Engineer: A site made of loops offers exposed backbone, aromatic rings and charges side by side, and a binder must compensate for the water it displaces from the polar groups. Our target, a cupin type-2 domain-containing protein, poses that problem to a 66-residue minibinder.

The target is: MSAIAINLARKLSLIQEHWTPKVIAEMNDYQFKLVKLHGEFVWHAHADTDETFIVLEGRLRIELRDGHIDLGPGEMAVIPKGVEHKPCAEDEVHAMLIEPRGVRNTGDHGGERSAPNDVWI

The starting binder is: GTPFPIVEAVYRKLSNARLKIFLKEHERDLRMLRKNFDTRDGRIAFLIGLAKELKGIVEQILKERQ

Structure prediction before any mutation:
């Protein structure tokens, strides 16, 4: 298959839920995801992987335990592995996330199979 | 080692008062996830498990300091 252009606005129009990232492309073992954000989310960290936020529309605040990062359209930040953060959006934000494929949801649910992270659009 | 050595190192530098604030924040996050999302979604299940782990780190440190 040849390379194709991906229209981000068109892909964003397919997303109706907030806080539910959708995969739009892969590069090696990284996934590019689009997400719509509104309100406050939860504190979280990724033990072994970095995570990139790129803001396409709106203004995102990423709370840290010792400060915060404010991102407007065209701005980005990389949250290093092990760093707790909480995304907050007073008004709706459209963002791209970049992170490795196969970040699994494996909390304290040892015996039960988790649903895959990968929801493509 | 622990699953979150960087988080644990940060928490261990904090006062009990700050740790109790973080404990309340993790409890709020657990309630929010369970109330507002489908807990069978693998991503939500992961975040619930994570909040439990982070809360557990706070609780263990507070217990050690008693």
């Amino acid at each position: 298959m040849s390379a194709i252009a991906i229209n981000l606005a068109r892909k964003l129009s397919l997303i109706q839920e907030h806080w539910t990232p959708k995969v739009i492309a892969e590069m090696n073992d990284y996934q590019f995801k689009l997400v719509k954000l509104h309100g406050e989310f939860v504190w979280h960290a990724h033990a072994d992987t970095d995570e990139t936020f790129i803001v396409l529309e709106g203004r995102l605040r990423i709370e840290l335990r010792d400060g915060h990062i404010d991102l407007g359209p065209g701005e980005m930040a990389v949250i290093p592995k092990g760093v707790e953060h909480k995304p907050c959006a007073e008004d709706e934000v459209h963002a791209m996330l970049i992170e490795p494929r196969g970040v699994r949801n494996t909390g304290d649910h040892g015996g039960e199979r988790s649903a895959p992270n990968d929801v493509w659009i | 080692g622990t699953p979150f050595p960087i988080v644990e190192a940060v928490y261990r530098k904090l006062s009990n008062a700050r740790l109790k604030i973080f404990l309340k924040e993790h409890e709020r996050d657990l309630r929010m996830l369970r109330k507002n999302f489908d807990t069978r979604d693998g991503r939500i299940a992961f975040l619930i498990g994570l909040a439990k782990e982070l809360k557990g780190i706070v609780e263990q440190i507070l217990k050690e300091r008693q």

Analyst: Every structure and effect on binding here is a computed prediction, with no laboratory measurement behind it.

Engineer: What happens with binder Met32 to Leu, in helix 2?

Analyst: Predicted binding is essentially unchanged, so the start remains the working design. Methionine rests against target Phe41, whereas leucine only grazes target Val42. Binder Leu54 gains contact with target Glu84, which may compensate.

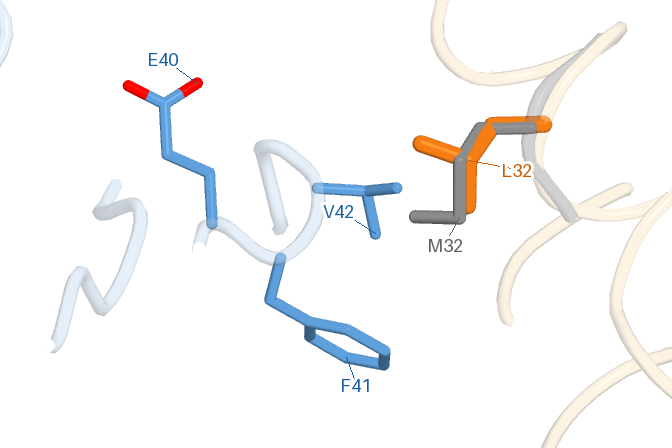
Met32 to Leu, with the old side chain gray, the new one orange, and target Glu40, Phe41 and Val42 blue. The close-ups each come from a single predicted structure, whose polar contacts are dashed; the description keeps to bonds found in a majority of the models.

Engineer: And Phe22 to Val, in the same helix?

Analyst: It outperforms the start in silico and becomes the working design. Both side chains lie against target Arg65, and binder Leu47 now also reaches target Val42. The smaller residue may let the helices settle more snugly.

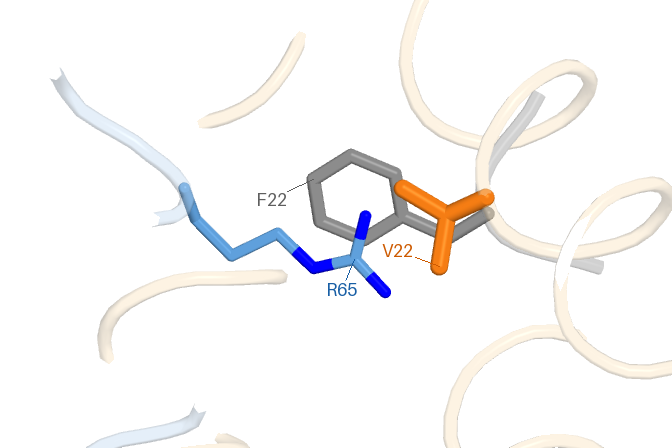
Phe22 to Val beside target Arg65.

Engineer: What about Arg18 to Asp in helix 2, with Leu50 to Met in helix 3?

Analyst: The pair is far inferior by the score. Position 18 loses its faint contact with target Arg65, and position 50 trades target His44 and Ala45 for Trp120. The binder shifts, separating its Phe4 from target Ala47 and its Leu47 from target Val42. Neither mutation can be blamed alone.

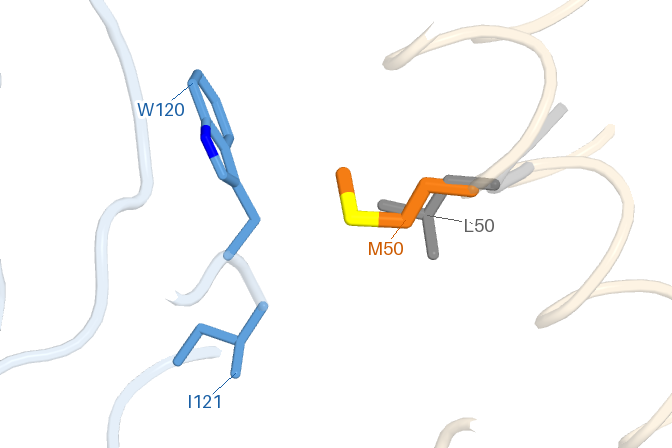
Leu50 to Met near target Trp120 and Ile121, with the old binder overlaid on the new pose.

Engineer: How does Glu25 to Trp fare, in helix 2?

Analyst: Predicted binding is sharply reduced. Glutamate lies against target Trp43, hydrogen-bonds to it and forms a salt bridge with target Arg65. The variant cannot be placed reliably, plausibly because a bulky, neutral ring cannot replace those polar links.

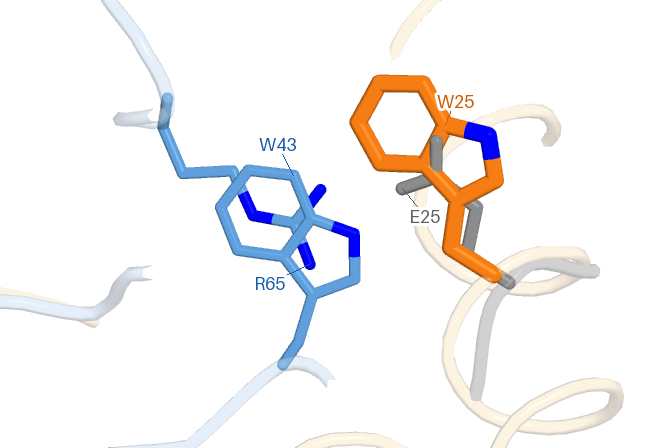
Glu25 to Trp, overlaid on the earlier pose beside target Trp43 and Arg65.

Engineer: And Glu25 to Leu?

Analyst: It also underperforms badly in silico, with no dependable binding arrangement. Leucine is much smaller than tryptophan, so the missing carboxylate is a likelier shared cause than bulk.

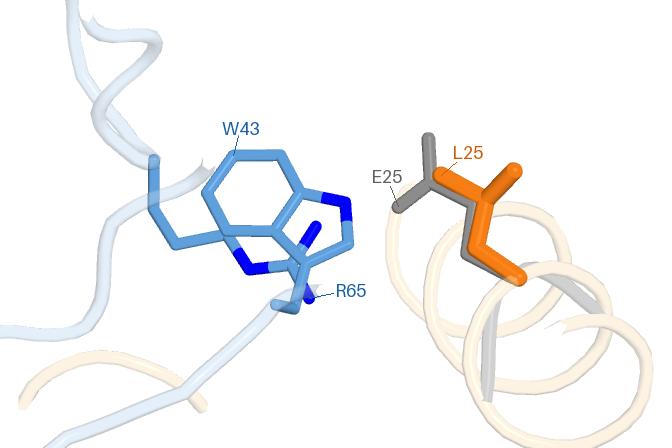
Glu25 to Leu, overlaid on the earlier pose beside target Trp43 and Arg65.

Engineer: The next step pairs His26 to Arg in helix 2 with Arg43 to Lys in helix 3.

Analyst: That is inferior by the score. His26 only skims target Trp43, Arg65 and Glu84. Arginine there leans on Trp43 and forms a salt bridge with Glu84, but brings its positive charge close to Arg65. Meanwhile, lysine keeps little of binder Arg43's contact with target Pro21. Repulsion or lost packing could be responsible.

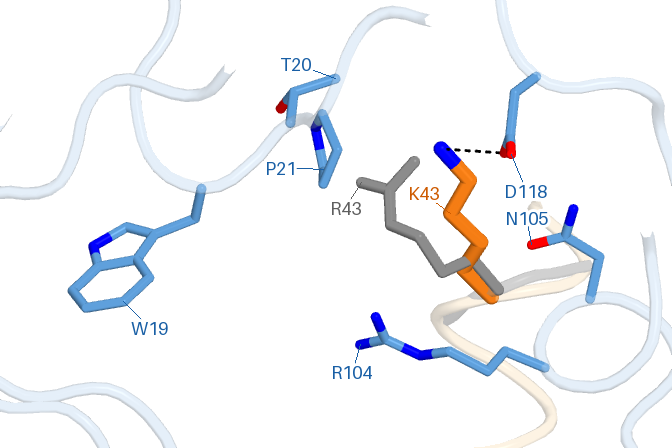
Arg43 to Lys near target Trp19, Thr20 and Pro21.

Engineer: What does Asp29 to Lys do, in helix 2?

Analyst: It greatly reduces predicted binding. Aspartate sits against target Val42 and hydrogen-bonds to the backbone of target Trp43. The variant's placement is uncertain, but a long, positive side chain seems ill suited to replace a short hydrogen-bond acceptor.

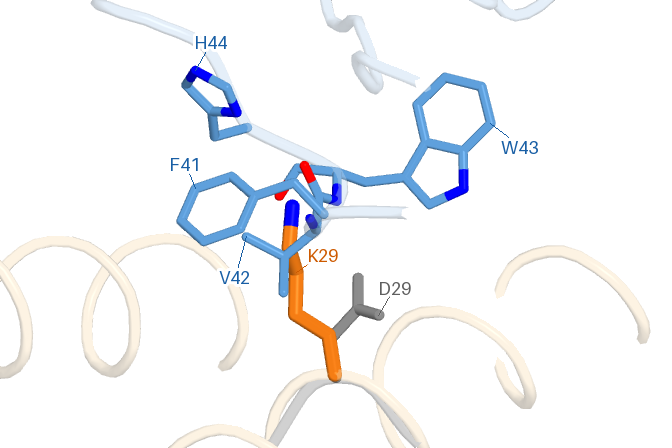
Asp29 to Lys, superimposed on the earlier pose near target Val42 and Trp43.

Engineer: Consider Met32 to Tyr together with Leu47 to Arg, in helix 3.

Analyst: This step is far inferior by the score and yields no trustworthy pose. Both original residues touch target Phe41, and Leu47 also meets target Val42 and His44. Burying a charge there could be costly, though the tyrosine may contribute.

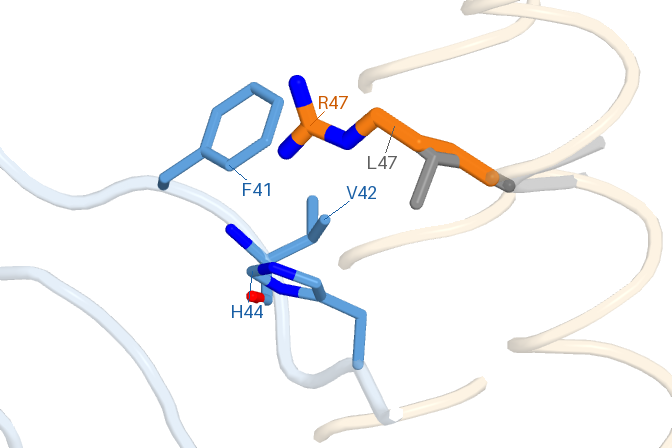
Leu47 to Arg, superimposed on the earlier pose near target Phe41, Val42 and His44.

Engineer: What about Asp29 to Ile, with Arg40 to Met in a binder loop?

Analyst: Predicted binding is greatly reduced, and the pose is unresolved. Arg40 only brushes target Ser114, while isoleucine cannot make aspartate's bond to the target backbone. Given the lysine result, position 29 is the likelier cause, although this step does not isolate it.

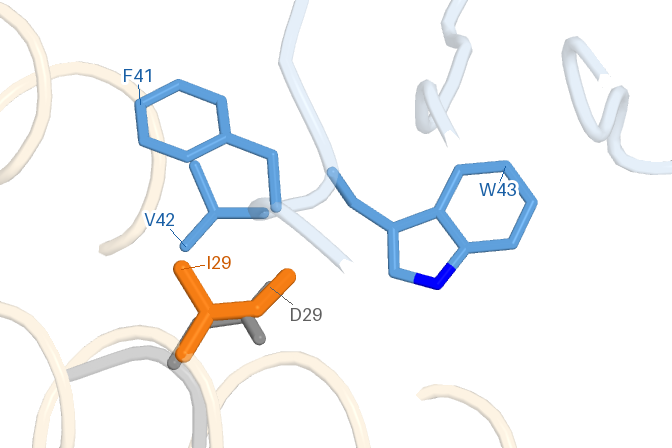
Asp29 to Ile, overlaid on the earlier pose near target Phe41, Val42 and Trp43.

Engineer: And Leu47 to Asn alone?

Analyst: It underperforms heavily in silico, with no reliable placement. Asparagine is close to leucine in size but polar, which suggests that the patch formed by target Phe41, Val42 and His44 needs a hydrophobic partner.

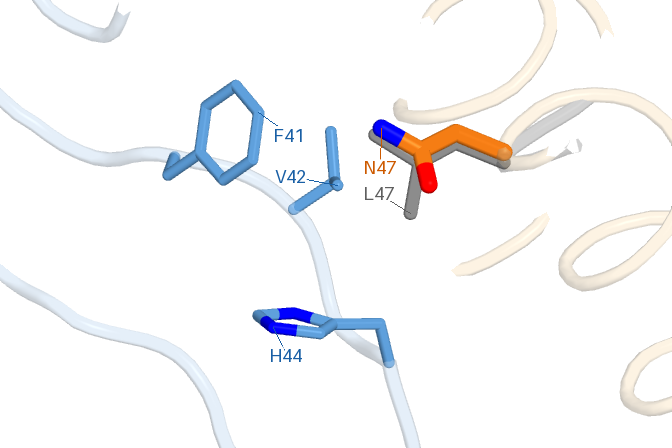
Leu47 to Asn, overlaid on the earlier pose near target Phe41, Val42 and His44.

Engineer: In helix 1, what follows from Val10 to Glu?

Analyst: Predicted binding is steeply reduced. Valine touches target Arg65, but glutamate finds no lasting partner despite its complementary charge. Binder Val7 gains contact with target Glu84, while binder Phe4 loses target Ala45. A nearby opposite charge does not guarantee a salt bridge.

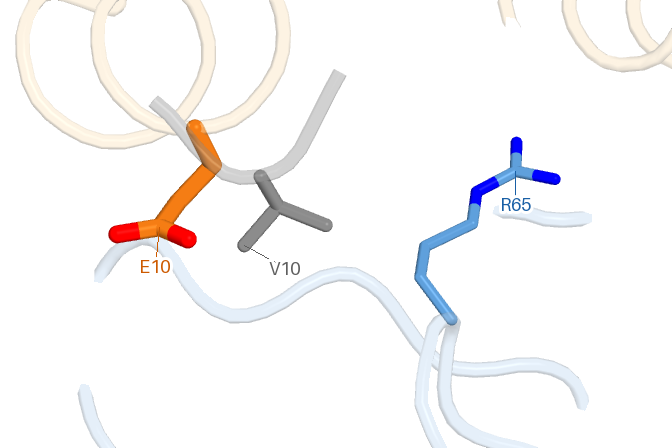
Val10 to Glu beside target Arg65.

Engineer: How about Leu54 to Phe, in helix 3?

Analyst: It is superior by the score and joins Val22 in the working design. Leucine meets target Glu84, and phenylalanine keeps that contact while reaching target His44 and Ala45. The broader ring appears to cover surface that leucine leaves open.

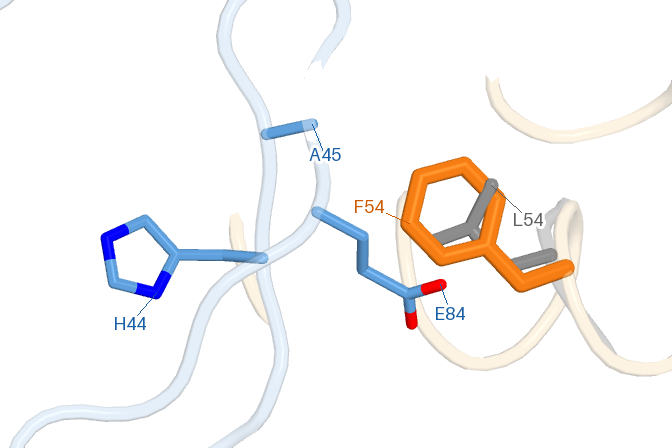
Leu54 to Phe with target His44, Ala45 and Glu84.

Engineer: What of Arg28 to Phe in helix 2, with Arg43 to Pro?

Analyst: Together they underperform in silico. Arg28 forms a salt bridge with target Glu40 and bonds to the backbone of target Phe41, whereas phenylalanine holds no stable contact. Arg43 bonds to target Trp19's backbone and rests on Pro21, whereas proline merely grazes target Asn117. Binder Met32 also loses Phe41, so several losses could contribute.

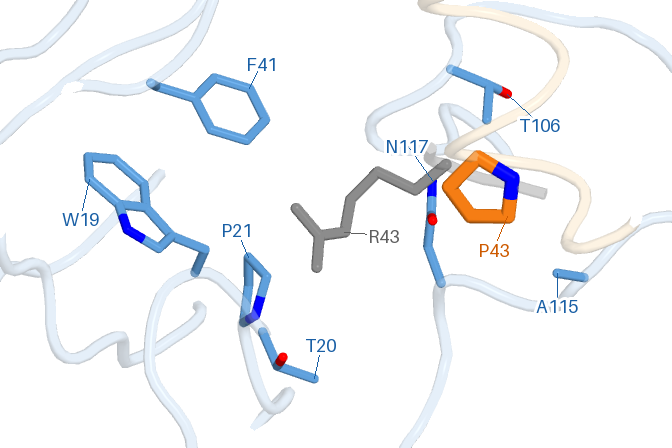
Arg43 to Pro near target Trp19, Pro21 and Asn117.

Engineer: And Phe4 to Tyr, in the binder's opening loop, with Arg43 to Asn?

Analyst: Predicted binding is about the same, and neither is kept. Either ring lies against target Ala45 and Ala47. Asparagine gives up target Trp19 and Pro21 for glancing contacts with Arg104 and Asn117, so binder Arg43 seems dispensable, at least alongside Tyr4.

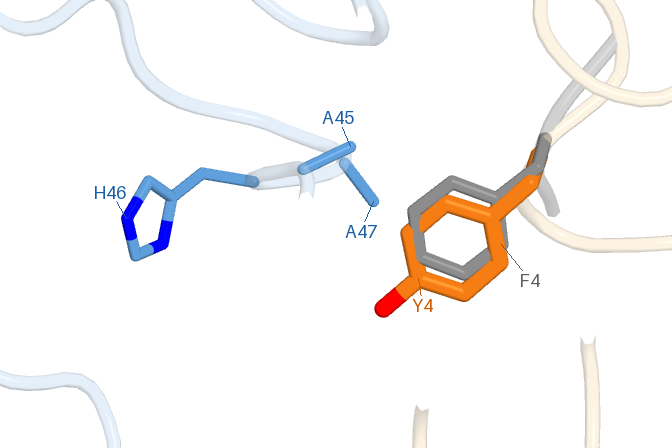
Phe4 to Tyr with target Ala45, His46 and Ala47.

Engineer: What comes of Phe46 to Tyr with Leu50 to Val, both in helix 3?

Analyst: Predicted binding is improved, and both enter the working design. Phe46 scarcely reaches target Ala45 and His46, while tyrosine rests against His46 and hydrogen-bonds to the backbone of target Ala45 and Ala47. Valine retains leucine's contact with target His44, though binder Arg28 loses its bond to target Phe41. The added hydroxyl is an attractive explanation, but the mutations are not separated.

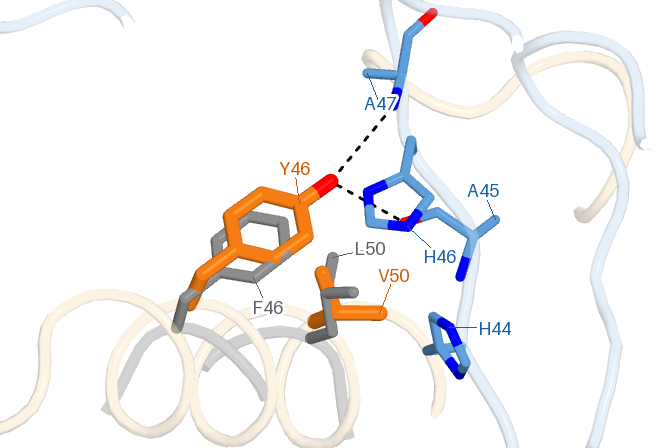
Phe46 to Tyr and Leu50 to Val with target His44, Ala45, His46 and Ala47.

Engineer: How does Arg40 to Thr compare?

Analyst: It is about level by the score, so arginine stays. Arg40 now just brushes target Pro116, and threonine has no persistent contact, suggesting little is at stake.

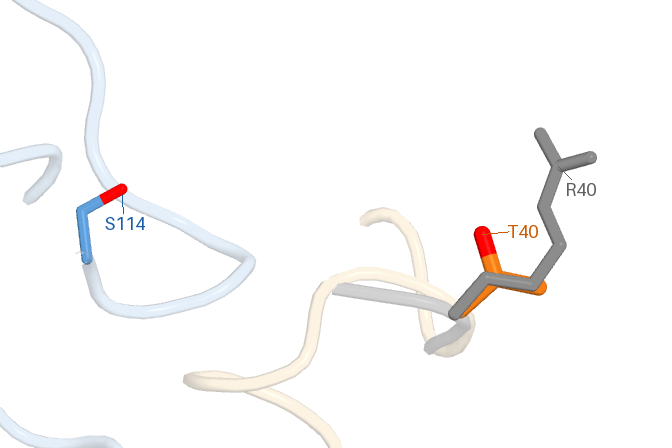
Arg40 to Thr near target Ser114.

Engineer: And Val10 to Ala?

Analyst: Predicted binding is roughly unchanged, and valine stays. Alanine loses the contact with target Arg65, while binder Arg28 regains its bond to target Phe41's backbone. Although the working design has since changed, this suggests that glutamate's penalty here comes from its charge or size more than from lost packing.

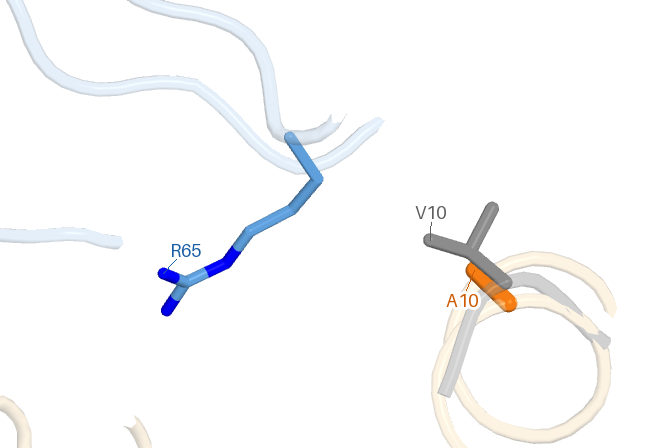
Val10 to Ala beside target Arg65.

Engineer: Which design ranks highest overall?

Analyst: The one carrying Phe22 to Val, Phe46 to Tyr, Leu50 to Val and Leu54 to Phe. It far outperforms the start in silico, and its interface is predicted with confidence.

Its sequence is: GTPFPIVEAVYRKLSNARLKIVLKEHERDLRMLRKNFDTRDGRIAYLIGVAKEFKGIVEQILKERQ

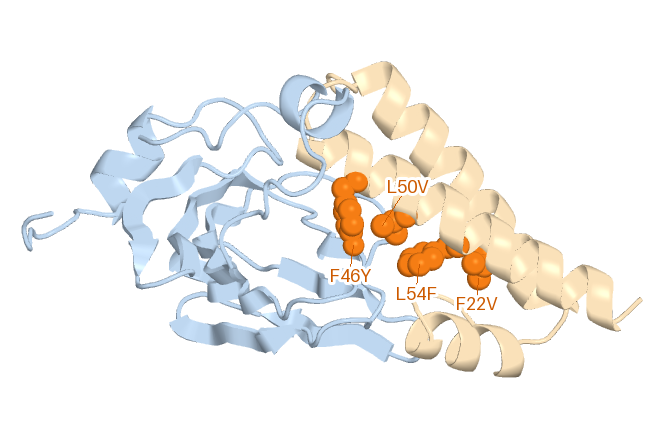
The final complex, with the target pale blue, the binder pale orange and side chains that differ from the start as orange spheres.

Engineer: So what does this target want from a binder?

Analyst: The predictions favor two acidic anchors on helix 2: Glu25 for target Trp43 and Arg65, and Asp29 for the backbone of Trp43. On helix 3, they favor hydrophobic Leu47 against target Phe41, Val42 and His44, and an aromatic ring at 54 spanning target His44, Ala45 and Glu84. Binder Tyr46, bonding to the target backbone, and compact Val50 are favored as a pair, and valine is preferred to phenylalanine at 22.

Binder positions 10, 32 and 40 tolerate some substitution. The predictions argue against replacing either acidic anchor, making binder position 47 polar or placing glutamate at position 10.